User: The target is the bacterial isochorismatase family protein YecD.

Target sequence: MDETIYPQGRTALLCVDPYNDFLAEDGKMWPALSEVSKTVDLHANLIKIRAAVREAGHPIFILPHHRHRTGDFEGWAHLTPFQAAAHDHKMFAEGSRGGDWYEGFGPDHGDIVVKEHWGASSFANTDLDVQLRQRGITHVIFIGAIANTCIEASARYAAELGYHVTLVRDATAALSPDALHAAHEINGPTYAHAILTTAEVVGKLRSRA

Starting minibinder sequence: SIRERRVEKLVERLERILNTDFDDSDEDLVDFLMFMLAISVGLNPDDFEVIEDGGEFFLYDKREGKLYKAKYKPK

Here is the predicted structure of the unmutated complex.
């Protein structure tokens, strides 16, 4: 019996890294992400939850990973292994199909696109926190990619900043069933206030007193 | 061992990718996907290399000096 409530005017959907390279069947990562994505029906769930959030009148934020650009990381001393690999393989390259938004998940009228994050956390060196605070947001719901990396880093930090955090088990991409399980069943319970399915979130958003 | 079970999972995931709609002519994409797959099963990606020889694919474990054949069905 989950008693989570999403207050009108204080709740936002946060779409992490909704790029074609992660979500499109021709994206660079799709061969690695497709098993989990098909198993949880990811694309259908992303559509359902985004539609329900919009119907409920809650704002939608897009939290973009840094797009690949020539000259990235010049002068940097301590690239993470992912930063180095993503750079070498031009992940989310600016101007490429891979760096474009997944169909239906780009910004629409009124959606907020925050500054690109350079690593895993969407809060690190971005305007995410100020954009949320200035709109009175206290409750955040995370969807997108990848469950145990960018989503987990961003969601954990949101909890440390005092937001109410919802993780959505079947609205996140992962590289393996084990990675998805770790994110939601091992790590998430230590910091997230709610860990729900798409159906549960949609049900809560549509409920009226 | 725990590591051996993880290597078996890595081989299985490589096999799945090779048997999907995958452009195996893009060597950089293969290396990147193997990097991500090794991490996903808790292995160090620097320990592994994908080797193509005679139309067959192998995962080479550089740490243990072992070669695993990845089952691949040409289209």
């Amino acid at each position: 019996m989950d008693e989570t409530i999403y207050p009108q005017g204080r709740t936002a959907l946060l779409c992490v890294d909704p790029y074609n390279d992660f979500l499109a069947e021709d994206g660079k990562m799709w061969p690695a992400l497709s098993e989990v994505s098909k198993t949880v029906d990811l694309h259908a769930n992303l559509i359902k939850i985004r539609a329900a959030v919009r119907e409920a009148g809650h704002p939608i934020f897009i939290l973009p990973h840094h797009r690949h650009r020539t000259g990235d990381f010049e002068g940097w001393a301590h690239l993470t292994p992912f930063q180095a690999a993503a750079h070498d393989h031009k992940m989310f390259a600016e101007g490429s199909r891979g760096g474009d938004w997944y169909e239906g998940f780009g910004p629409d009228h009124g959606d907020i696109v925050v500054k690109e994050h350079w690593g895993a956390s969407s809060f690190a060196n971005t305007d995410l926190d100020v954009q949320l605070r200035q709109r009175g947001i206290t409750h955040v719901i995370f969807i997108g990619a990848i469950a145990n990396t960018c989503i987990e880093a961003s969601a954990r930090y949101a909890a440390e900043l005092g937001y109410h955090v919802t993780l959505v088990r079947d609205a996140t991409a992962a590289l393996s069933p084990d990675a998805l399980h770790a994110a939601h069943e091992i790590n998430g319970p230590t910091y997230a206030h709610a860990i729900l399915t798409t159906a549960e979130v949609v049900g809560k958003l549509r409920s009226r007193a | 061992s725990i590591r051996e079970r993880r290597v078996e999972k890595l081989v299985e995931r490589l096999e799945r990718i090779l048997n999907t709609d995958f452009d195996d002519s893009d060597e950089d994409l293969v290396d990147f996907l193997m990097f991500m797959l090794a991490i996903s099963v808790g292995l160090n990606p620097d320990d592994f290399e994908v080797i193509e020889d005679g139309g067959e694919f192998f995962l080479y474990d550089k740490r243990e000096g072992k070669l695993y054949k990845a089952k691949y069905k040409p289209k």

Reply: All structures and all gains, losses and ties in binding described here are computed, not measured.

User: Does I17A with F32L weaken or strengthen the binder's association with the target?

Reply: It is predicted to do neither. The start has no reliably modelled binding position. In the edited design, Ala17 in the first helix meets target Pro31, and Leu32 in the second meets target Met29, His89 and Met91. These contacts bring no clear advantage, so the start remains the running best.

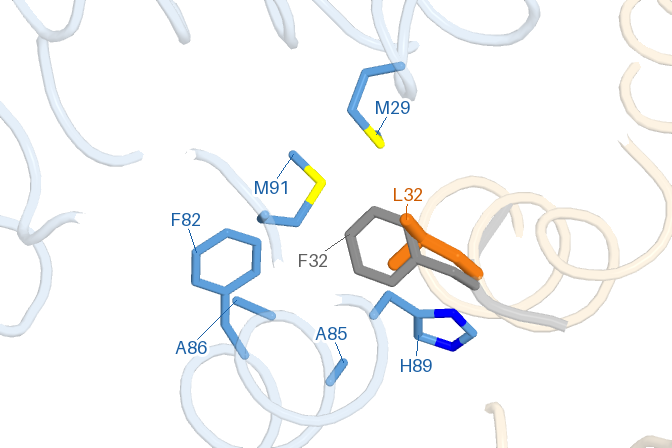
F32L is shown near target Met29, His89 and Met91, with the old side chain gray, the new one orange and target residues blue. In every panel, a dashed line is a polar contact in that particular model; the description keeps to bonds found in a majority of the models.

User: Is binding increased, decreased or unchanged by D28S?

Reply: Predicted binding is unchanged. With either aspartate or serine at this second-helix position, the binder cannot be placed reliably on the target.

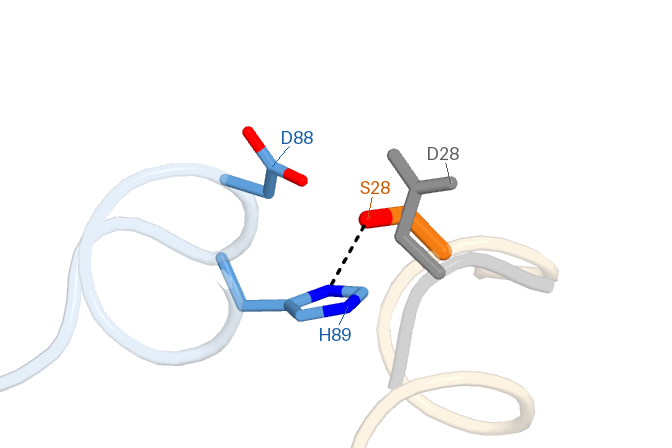
D28S is shown with target Asp88 and His89.

User: Rank I17A with L33N against the running best: which binds more strongly?

Reply: The edited design is predicted to be far stronger. Where the placement was uncertain, Ala17 and the second helix's Asn33 now rest against target Pro31, and Asn33 hydrogen-bonds to the backbone of target Lys28 and Ala32. Such directional bonds may fix the binder's orientation, though this comparison alone cannot separate the edits. Both carry forward.

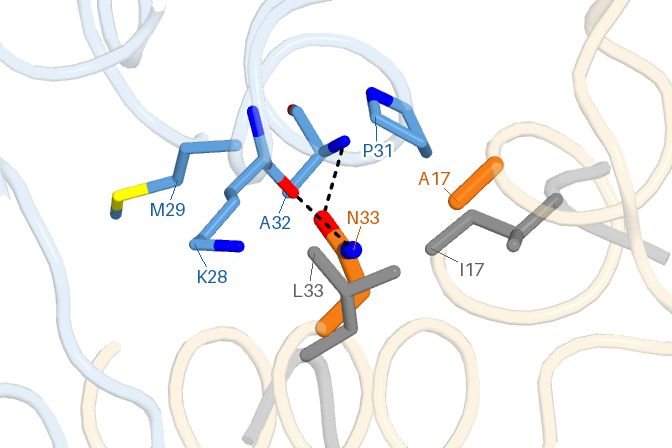
L33N and I17A are shown with target Lys28, Met29, Pro31 and Ala32.

User: Does adding F32L now compromise binding?

Reply: No, it is a predicted improvement, and it carries forward. Leu32 keeps phenylalanine's contacts with target Lys28, Met29, His89 and Met91, giving up Ala85, while binder Asn33 gains packing against target Ala32. The smaller side chain may let the helix sit better. This design differs from the earlier I17A and F32L design only by L33N, which points to the importance of Asn33.

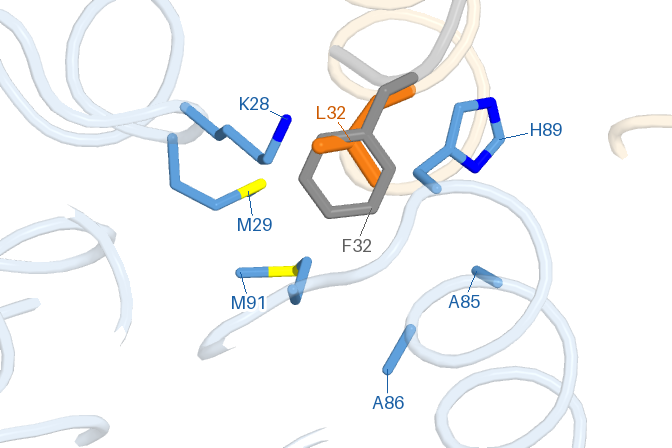
F32L is shown among target Lys28, Met29, Ala85, His89 and Met91.

User: Could N33I weaken the interaction?

Reply: Yes, it is expected to. Ile33 still touches target Pro31, but its hydrocarbon side chain cannot hydrogen-bond to the backbone of target Lys28 and Ala32. That probably explains the loss, so Asn33 stays.

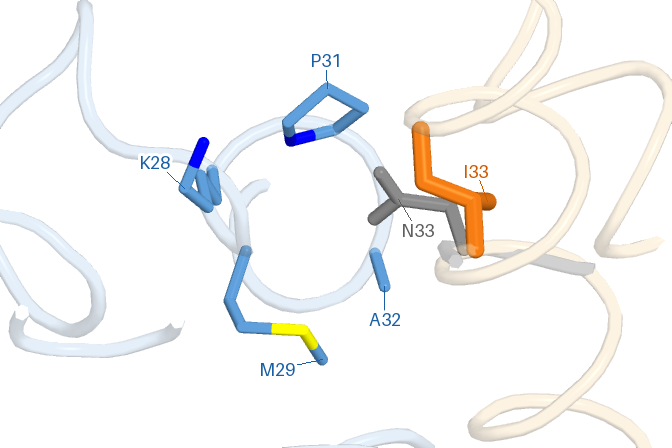
N33I is shown with target Lys28, Pro31 and Ala32.

User: Does the M36W design hold onto the target as well as the running best?

Reply: No, it is predicted to hold on less well. Met36, in the second helix, lies against target Met29, Phe82 and Ala85. Tryptophan keeps target Met29 and reaches Leu175, but loses the other two. A flexible chain seems to fit this hydrophobic patch better than a broad, rigid ring.

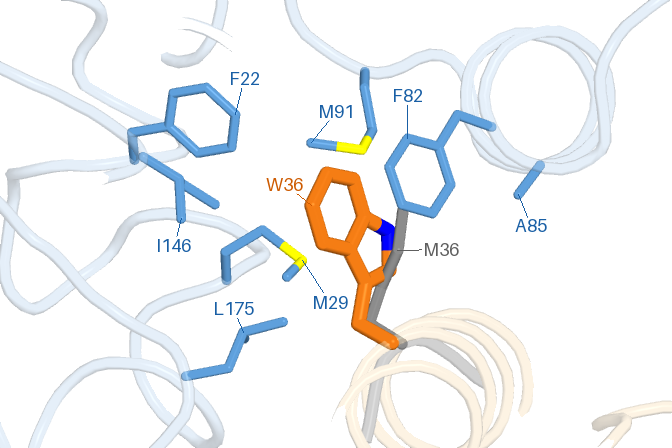
M36W is shown among target Met29, Phe82, Ala85 and Leu175.

User: Does F22V weaken or strengthen the association?

Reply: It weakens the modelled association. From the loop between the binder's helices, both phenylalanine and valine touch target Pro31, but with valine, binder Thr20 loses its contact with that proline. The larger ring may help hold the loop in place.

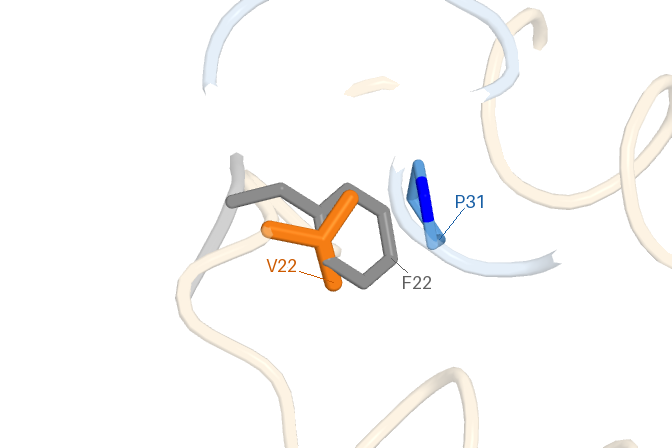
F22V is shown beside target Pro31.

User: How would you classify the effect of F35R on binding?

Reply: As a predicted increase, so the edit joins the running best. Phe35, in the second helix, rests on target Ala85, whereas arginine only grazes target Ala85 and His89. Binder Asp31, however, gains a hydrogen bond to target His89, so the benefit may be indirect.

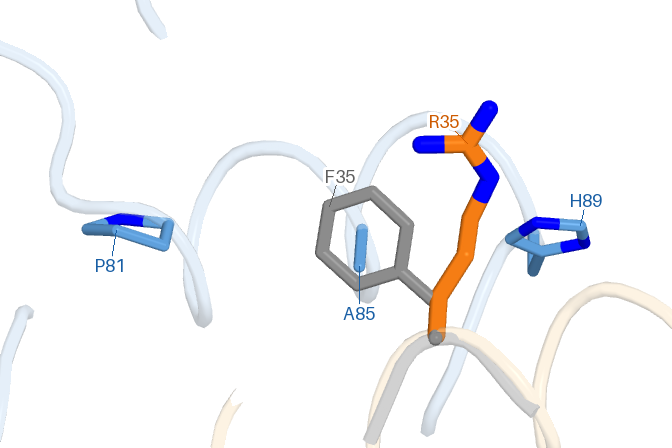
F35R is shown with target Pro81, Ala85 and His89.

User: Which binds more strongly, the S40N design or the running best?

Reply: Neither; they are computed to be about equal. Asn40, in the second helix, keeps serine's contact with target Leu175 and adds a hydrogen bond to target Ser176. That bond may only repay the cost of displacing water. Ser40 stays.

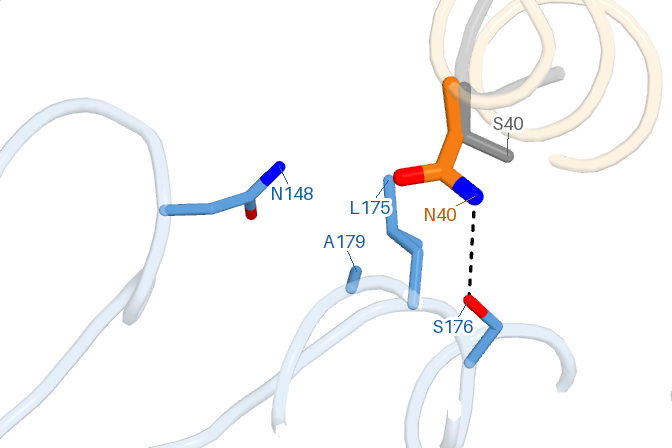
S40N is shown near target Leu175 and Ser176.

User: Does S40F compromise binding?

Reply: No, it roughly matches the running best in the predictions. Phenylalanine reaches beyond target Leu175 to Ile146 and Thr149, but the contacts do not explain why this extra packing brings no gain. The edit is not kept.

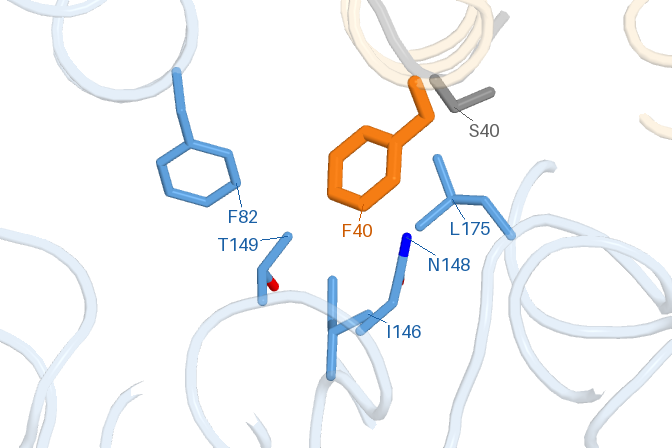
S40F is shown with target Ile146, Thr149 and Leu175.

User: Could T20F weaken the interaction?

Reply: Yes, a weaker interaction is predicted. Thr20 in the binder's loop sits against target Pro31, while phenylalanine lies against target Ser34 and Glu35 instead. Those polar residues are probably poorer partners for an aromatic ring.

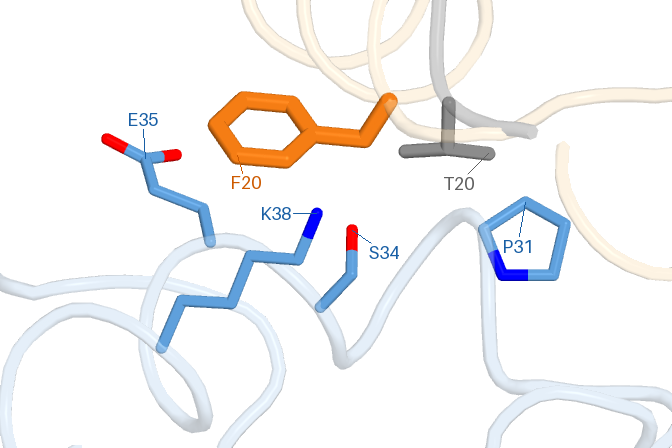
T20F is shown with target Pro31, Ser34 and Glu35.

User: With R13P and R35M, does the binder hold on as well as before?

Reply: No, its predicted hold is weaker. Arg13 in the first helix contacts target Ser176, whereas proline only brushes target Pro31. Met35 sits closer to target Ala85 than arginine does. Binder Arg16 gains hydrogen bonds, but Thr20 and Asn33 lose packing against target Pro31 and Ala32, respectively. Proline may distort the helix, although neither edit is tested alone.

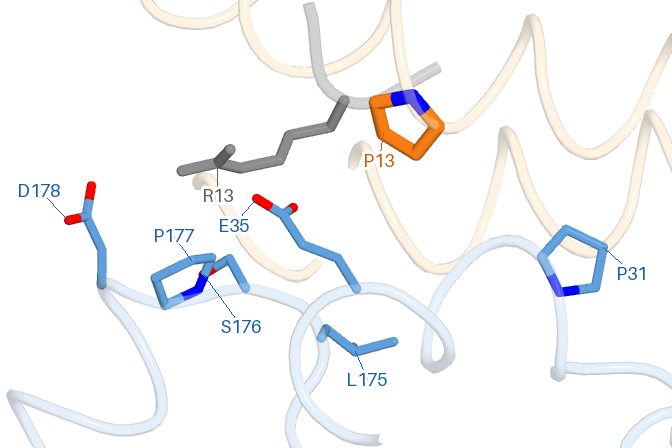
R13P is shown near target Pro31 and Ser176.

User: Does K9L with D28E weaken or strengthen the association?

Reply: Neither, according to the predictions. Leucine in the first helix gives up the salt bridge from binder Lys9 to target Asp178. Binder Glu28 adds hydrogen bonds to target His89, which aspartate only leans against. The effects may cancel, or both may be small. Neither edit is kept.

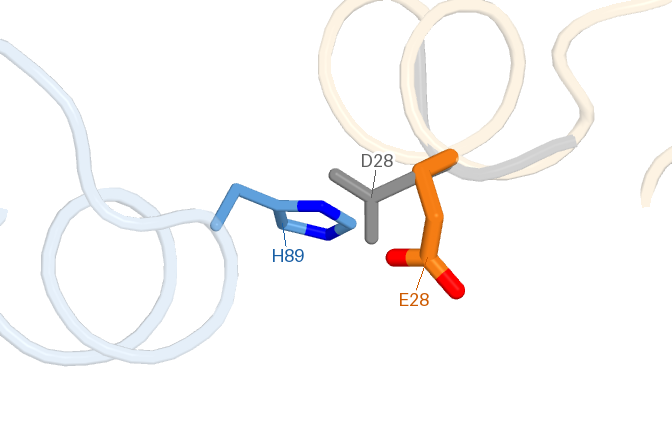
D28E is shown beside target His89.

User: Classify R13Y with L37V: is binding increased, decreased or unchanged?

Reply: Computed binding is decreased. Tyr13 trades target Ser176 for Pro31 and Ala32, while the shorter Val37 in the second helix nearly loses leucine's contact with target Ala32. Binder Ala17, Thr20 and Phe22 all come away from target Pro31. Tyrosine may crowd them out, but either edit could be responsible.

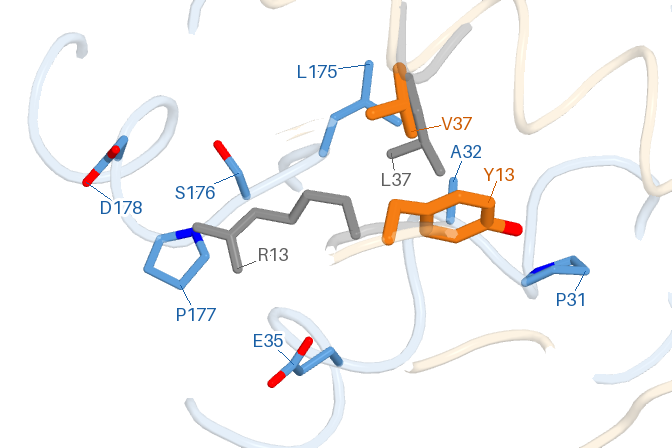
R13Y and L37V are shown with target Pro31, Ala32 and Ser176.

User: How does R13N rank against the running best?

Reply: They look equivalent in predicted binding. Asparagine hardly reaches target Ser176, so arginine's contact there seems to contribute little. The running best keeps Arg13.

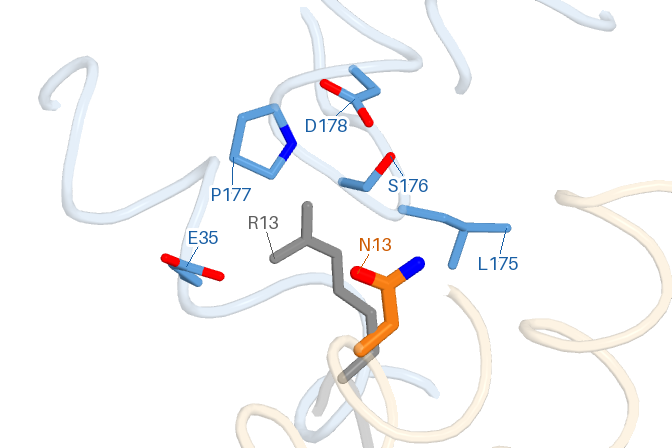
R13N is shown near target Glu35, Ser176 and Asp178.

User: Does I39G compromise binding?

Reply: Yes, the predicted loss is large. Ile39 in the second helix presses against target Pro81, while glycine makes only a glancing contact with target Phe82. Binder Met36 also loses target Ala85 and Ala86, and a new salt bridge from binder Arg35 to target Asp88 does not compensate. Besides removing hydrophobic bulk, glycine probably loosens the helix.

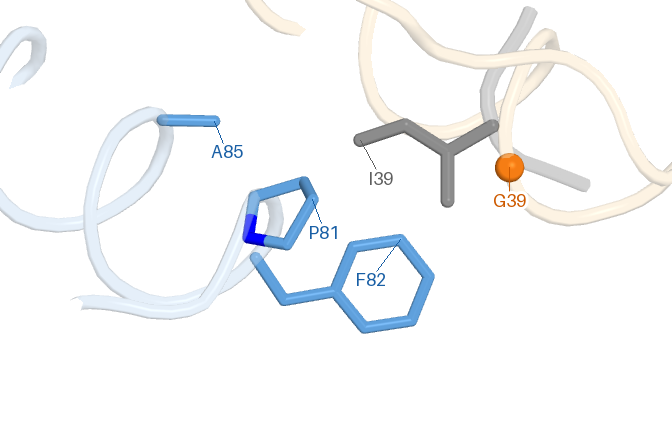
I39G is shown with target Pro81, Phe82 and Ala85.

User: Could F22E with L32T weaken the interaction?

Reply: Yes, it is expected to weaken it greatly. Glu22 loses phenylalanine's contact with target Pro31, and binder Thr20 lets go too. Thr32 hydrogen-bonds to target His89 but lacks leucine's contacts with target Lys28, Met29 and Met91. Both edits remove nonpolar packing, and their shares of the loss cannot be separated.

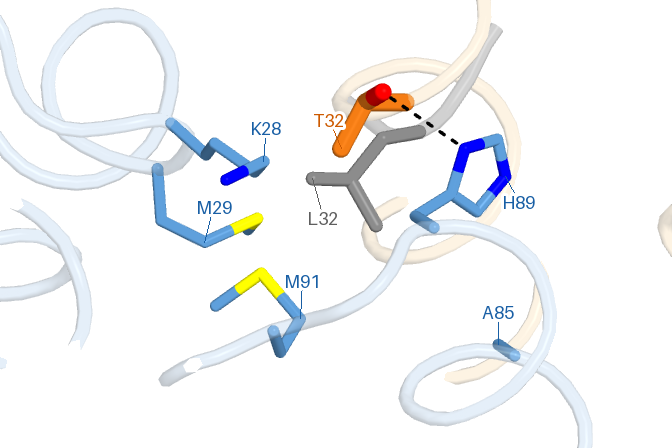
L32T is shown among target Lys28, Met29, His89 and Met91.

User: Does the L32Q design hold on as well as the running best?

Reply: No, it is predicted to hold on far less well. Gln32 touches the same target residues as leucine, but probably pays for burying a polar amide beside target Met29 and Met91. Binder Met36 also loses contact with target Ala85 and Ala86.

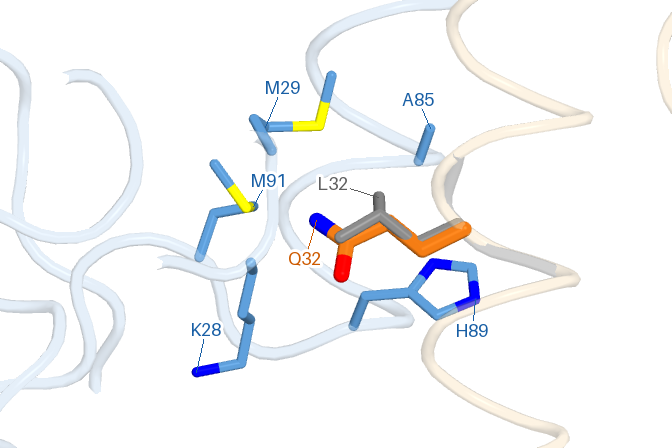
L32Q is shown among target Lys28, Met29, His89 and Met91.

User: Which design is best overall, and what does this target want from a binder?

Reply: The best carries I17A, F32L, L33N and F35R, and is predicted to bind far better than the start, with a confidently modelled interface.

Final sequence: SIRERRVEKLVERLERALNTDFDDSDEDLVDLNMRMLAISVGLNPDDFEVIEDGGEFFLYDKREGKLYKAKYKPK

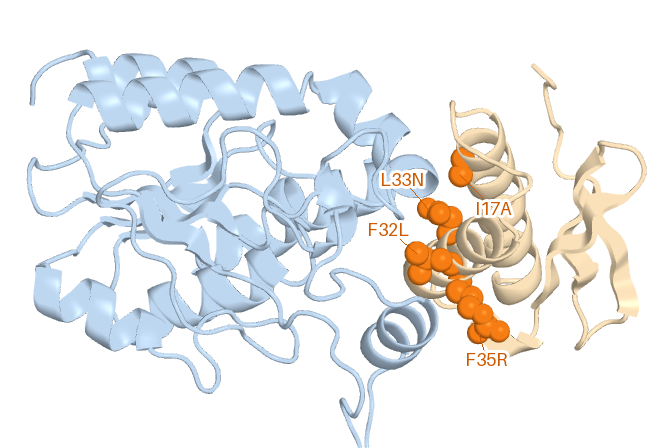
The whole complex shows the target in pale blue and the binder in pale orange, with side chains that differ from the start as orange spheres.

The predictions favor an interface carried mainly by the binder's second helix, with nonpolar side chains of moderate size. Leu32 sits against target Met29, His89 and Met91, Met36 against target Met29, Phe82, Ala85 and Ala86, and Ile39 against target Pro81. Among them, binder position 33 does best with asparagine, whose amide bonds to the backbone of target Lys28 and Ala32.

They also favor keeping binder Ala17, Thr20 and Phe22 around target Pro31, and arginine over phenylalanine at binder position 35. Binder position 40 tolerates serine, asparagine or phenylalanine, and position 13 arginine or asparagine.

On the binder, the predictions argue most strongly against a polar side chain at 32 and glycine at 39. They also disfavor the bulky rings tried at 20, 32 and 36, valine at 22 and isoleucine at 33. Matching each side chain's size and polarity to its site appears to matter more than adding contacts.